# Designing a nanobody against PilZ

A tyrosine sits on a loop of the pilus assembly protein PilZ from Bacillaceae, with a valine just before it and two leucines just after. What should a nanobody offer such a site?

The target sequence: MLKIGDVIILEHFYADSYGSYKCKLVEKRGSDLYIDYPLNIETGKNVYLLEGTLLKAVFTGEGGSRFQFSTEVKGRAKESIPMLVLAGPALDSLVKVQRRQYVRVETPIDVAVLSVESGKPLFTAVTEDFSAGGAALLAASKESLHAGMELECLLVFPMQGGEYKYKKVKSRVIRIQEAMPGINKISIQFIGTNGIDRQLFLRFCFDRQLDQKKKGLLIHG

The starting nanobody: EVQLVESGGGLVQAGGFLRLSCELRGSTSTNYAVAWFRQAPGKEREFVAGMTGRTYYNEFVKGRFTISRDNAKSTVYLQMSSLKPEDTAIYFCARGSPNIVEFSEEAMDYWGRGTQVTVSS

The structures and outcomes described here come from a structural model, so they are plausible predictions that no experiment has checked.

That tyrosine is the target's Y48. At the start, the binder's F47, Y56 and F103 lie against it, while the backbones of binder V101 and F103 hydrogen-bond to those of target L50 and Y48. Each candidate is built on the current lead, initially this design, and compared with it. Substitutions always refer to the binder.

## 1. F103L

Can leucine stand in for a ring in CDR3? F103L gives a predicted loss. F103 rests against target Y48 and L50, whereas the leucine variant cannot be placed reliably. The ring may help hold the neighbouring backbones together.

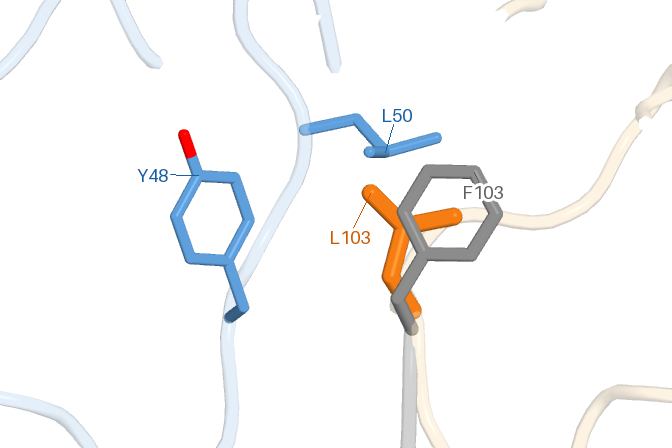
F103L beside target Y48 and L50, with the old side chain gray, the new one orange and target residues blue. The close-ups each come from a single predicted structure, whose polar contacts are dashed; the text goes by what most predictions agree on, which may be fewer bonds.

## 2. V101D+E102L+F103L

What if three consecutive CDR3 residues change? With V101D+E102L+F103L, the modelled interaction gets much weaker. Originally V101 touches target H12, Y14 and T53, and E102 hydrogen-bonds to target Y21; now no convincing arrangement emerges. Burying aspartate could add to the cost already seen for F103L.

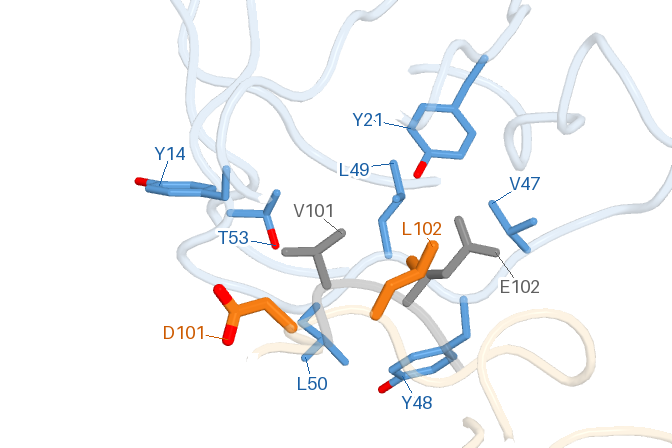
V101D and E102L, overlaid on the earlier pose, near target Y14, Y21, L49 and T53.

## 3. R54Q+V101T+S104G

How does R54Q+V101T+S104G, spanning CDR2 and CDR3, fare? It underperforms in silico, and its placement is uncertain. R54 and S104 only graze target E51 and V47, respectively, while V101 is well engaged. Threonine's polarity or glycine's flexibility might be responsible, but neither is tested alone.

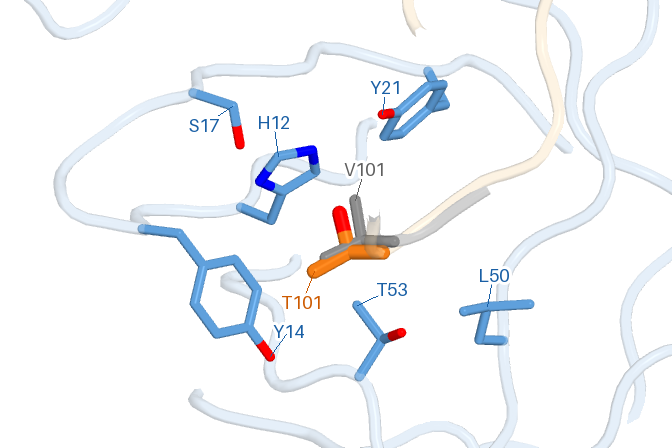
V101T among target H12, Y14, L50 and T53.

## 4. E102L

What does E102L do alone? The modelled interaction is essentially unchanged, and the substitution is not kept. Glutamate hydrogen-bonds to target Y21 and lies against V47 and L49; leucine gives up that bond and touches target H12, Y21 and L49. Nonpolar contact seems to compensate.

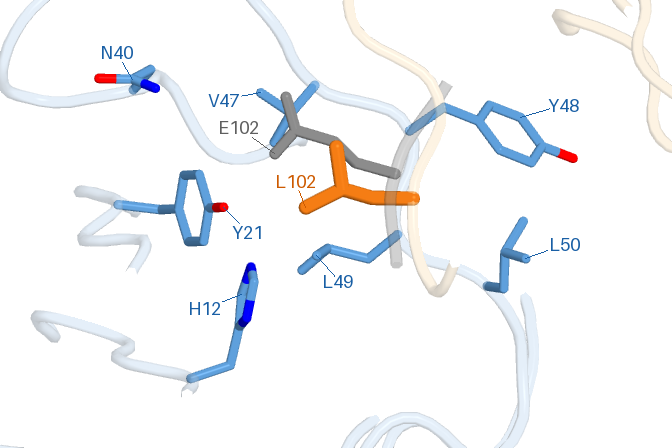
E102L with target H12, Y21, V47 and L49.

## 5. T52I+Y56F+E106A

What happens when T52I+Y56F+E106A strips polar groups from CDR2 and CDR3? The result is a predicted loss. In the current lead, T52 brushes target L50, Y56 covers target Y48 and L50, and E106 meets target T43. The candidate has no dependable pose, leaving the cause unresolved.

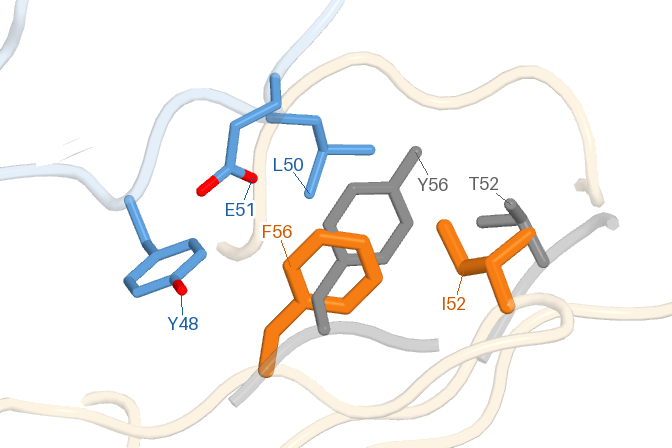
Y56F and T52I near target Y48, L50 and E51.

## 6. R54H

Does CDR2's arginine matter here? R54H performs about the same in silico and is set aside. Arginine just reaches target E51, and histidine makes no lasting contact, so there is apparently little to lose in this design.

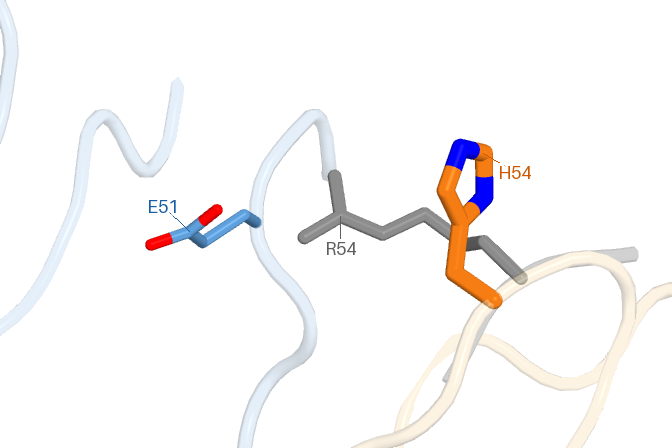
R54H beside target E51.

## 7. Y56R

Could arginine replace a CDR2 tyrosine? Y56R makes the modelled interaction weaker. Tyrosine lies against target Y48 and L50; with arginine, the model settles on no clear pose. A flexible, charged side chain probably suits this largely nonpolar patch poorly.

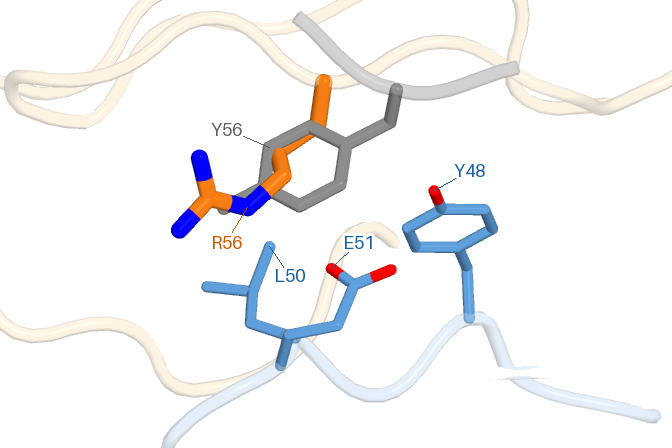
Y56R with target Y48, L50 and E51.

## 8. E59Y

What about a ring in place of an acid further along CDR2? E59Y brings a predicted gain and becomes the current lead. Glutamate scarcely reaches target K78, but tyrosine settles against target Y37 and P82. Both offer ring surfaces, so the gain plausibly comes from broader packing.

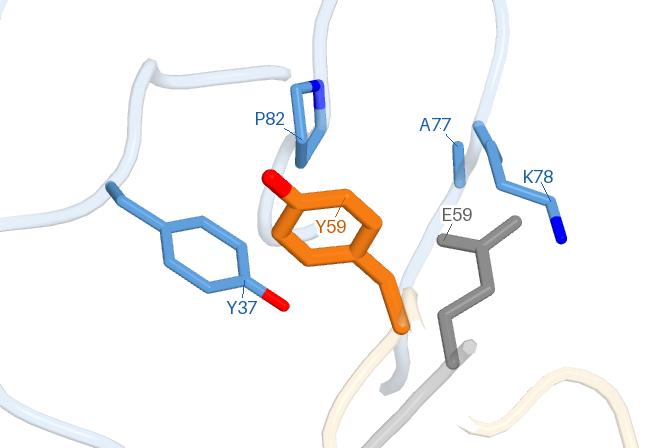
E59Y among target Y37, A77, K78 and P82.

## 9. Y56W+Y57I+V101Y

How does Y56W+Y57I+V101Y, which redistributes bulk across CDR2 and CDR3, compare? It outperforms the current lead in silico, and all three substitutions carry forward.

W56 keeps target Y48 and L50 and also reaches E51. I57 preserves the hydrogen bond to target Y48, which uses the binder's backbone. Y101 retains valine's contacts, including backbone bonds to target L50 and T53. Elsewhere, binder N58 now touches target Y48, and binder Y59 touches target K78. Larger rings may fill the interface better, though no single substitution can take the credit.

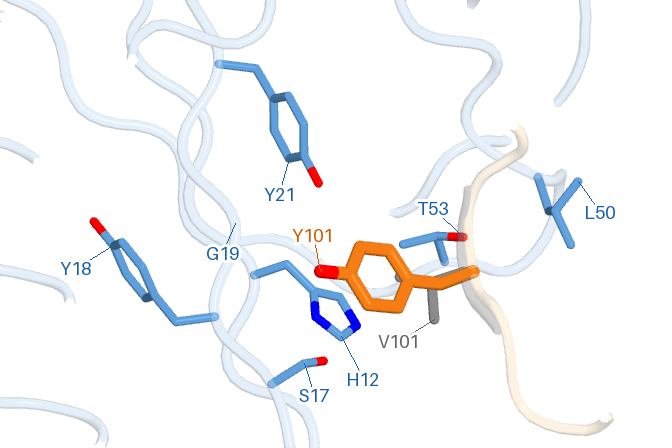
V101Y near target H12, Y21, L50 and T53.

## 10. E102Y+F103I+S104D

Can CDR3's ring move back one position, with an acid added nearby? E102Y+F103I+S104D produces a large predicted loss. Beforehand, E102 bonds to target Y21, F103 covers target Y48 and L50, and S104 skims target V47; afterwards, no pose is trustworthy. Losing phenylalanine echoes F103L, but the other substitutions may contribute.

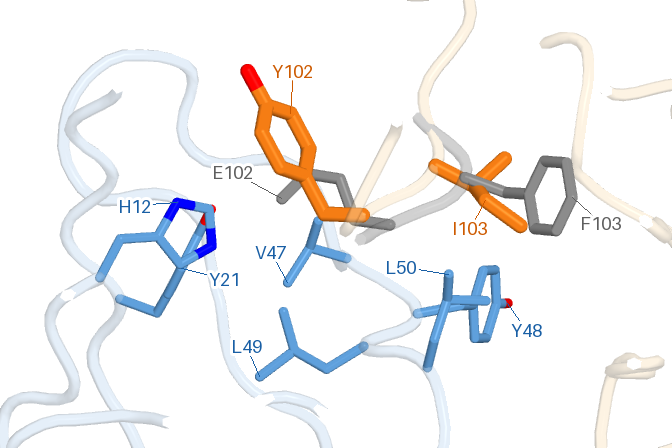
E102Y and F103I with target Y21, V47, Y48 and L50.

## 11. E105R

What follows from reversing a CDR3 charge? E105R underperforms in silico. Glutamate forms a salt bridge with target K45, whereas arginine puts a positive charge beside that lysine. Repulsion likely outweighs a new hydrogen bond between binder Y101 and target S17.

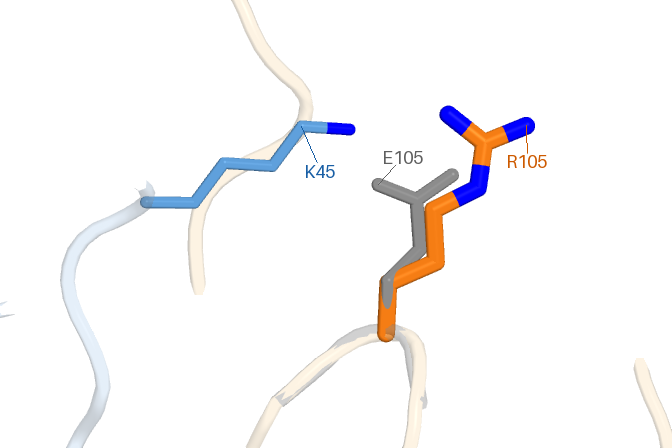
E105R beside target K45.

## 12. W56N

Would a small amide serve at CDR2 position 56? W56N leaves the modelled interaction far weaker. Tryptophan spans target Y48, L50 and E51, while the asparagine variant finds no reliable placement. Together with Y56R, this suggests the patch needs a broad aromatic face.

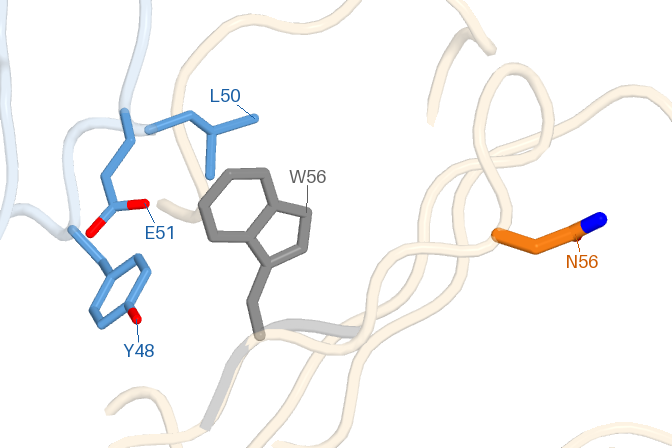
W56N, overlaid on the earlier pose, with target Y48, L50 and E51.

## 13. N99D

What if a CDR3 amide becomes an acid of similar shape? A large predicted loss follows N99D. Asparagine only brushes target Y14, and aspartate has no persistent target contact. These contacts do not explain the result.

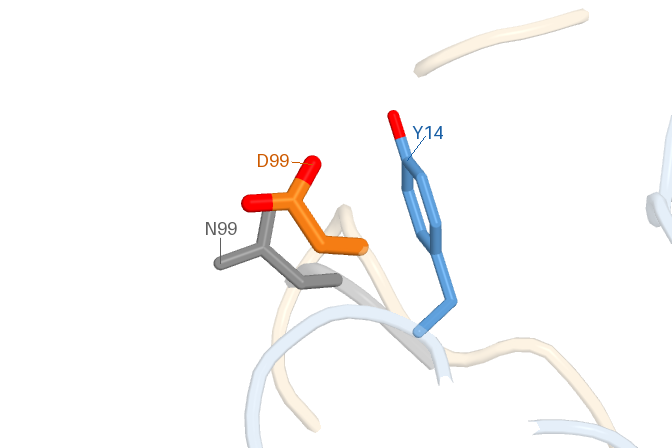
N99D near target Y14.

## 14. E102V

How does a short, branched side chain do at CDR3 position 102? E102V delivers a large predicted gain and becomes the current lead. Valine keeps glutamate's contacts with target V47 and L49 but leaves target Y21. Binder Y101 now hydrogen-bonds to that tyrosine and lies against both it and target L49.

Valine may suit the nonpolar surface while making room for its neighbour. The neutral E102L result fits this reading, since leucine is larger and position 101 is still valine in that candidate.

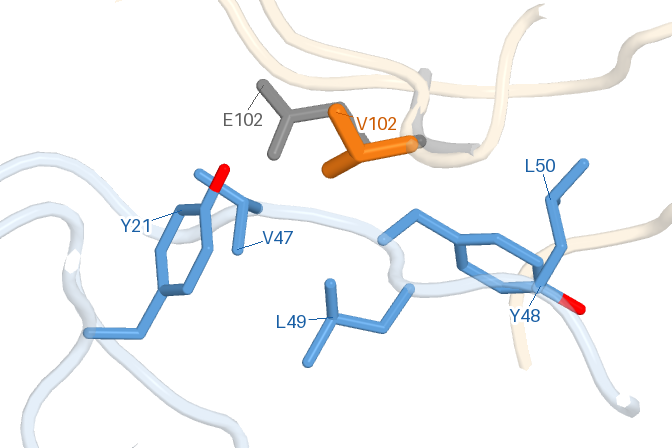
E102V among target Y21, V47 and L49.

## What this target wants

The best design overall carries Y56W+Y57I+E59Y+V101Y+E102V. It far outperforms the start in silico, and its interface is predicted with confidence.

Its sequence: EVQLVESGGGLVQAGGFLRLSCELRGSTSTNYAVAWFRQAPGKEREFVAGMTGRTWINYFVKGRFTISRDNAKSTVYLQMSSLKPEDTAIYFCARGSPNIYVFSEEAMDYWGRGTQVTVSS

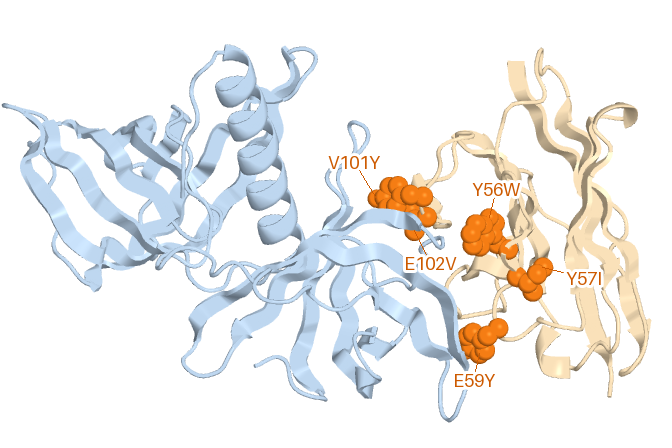
The whole final complex, with the target pale blue, the binder pale orange and side chains that differ from the start as orange spheres.

The predictions favor aromatic cover for target Y48 and L50, supplied by binder W56 and F103, with framework F47 also against Y48. Backbone hydrogen bonds from binder positions 57, 101 and 103 anchor the same loop. They also favor tyrosine at binder position 59, facing target Y37, K78 and P82, and tyrosine at 101 beside a small nonpolar residue at 102, together engaging target Y21, V47 and L49.

Around this core, binder E105 pairs with target K45. Binder R54 also pairs with target E51 in the final model, though its importance there is untested.

The predictions argue against small polar or charged side chains at binder position 56, aliphatic replacements for F103, a positive charge at 105 and, for reasons that remain unclear, aspartate at 99.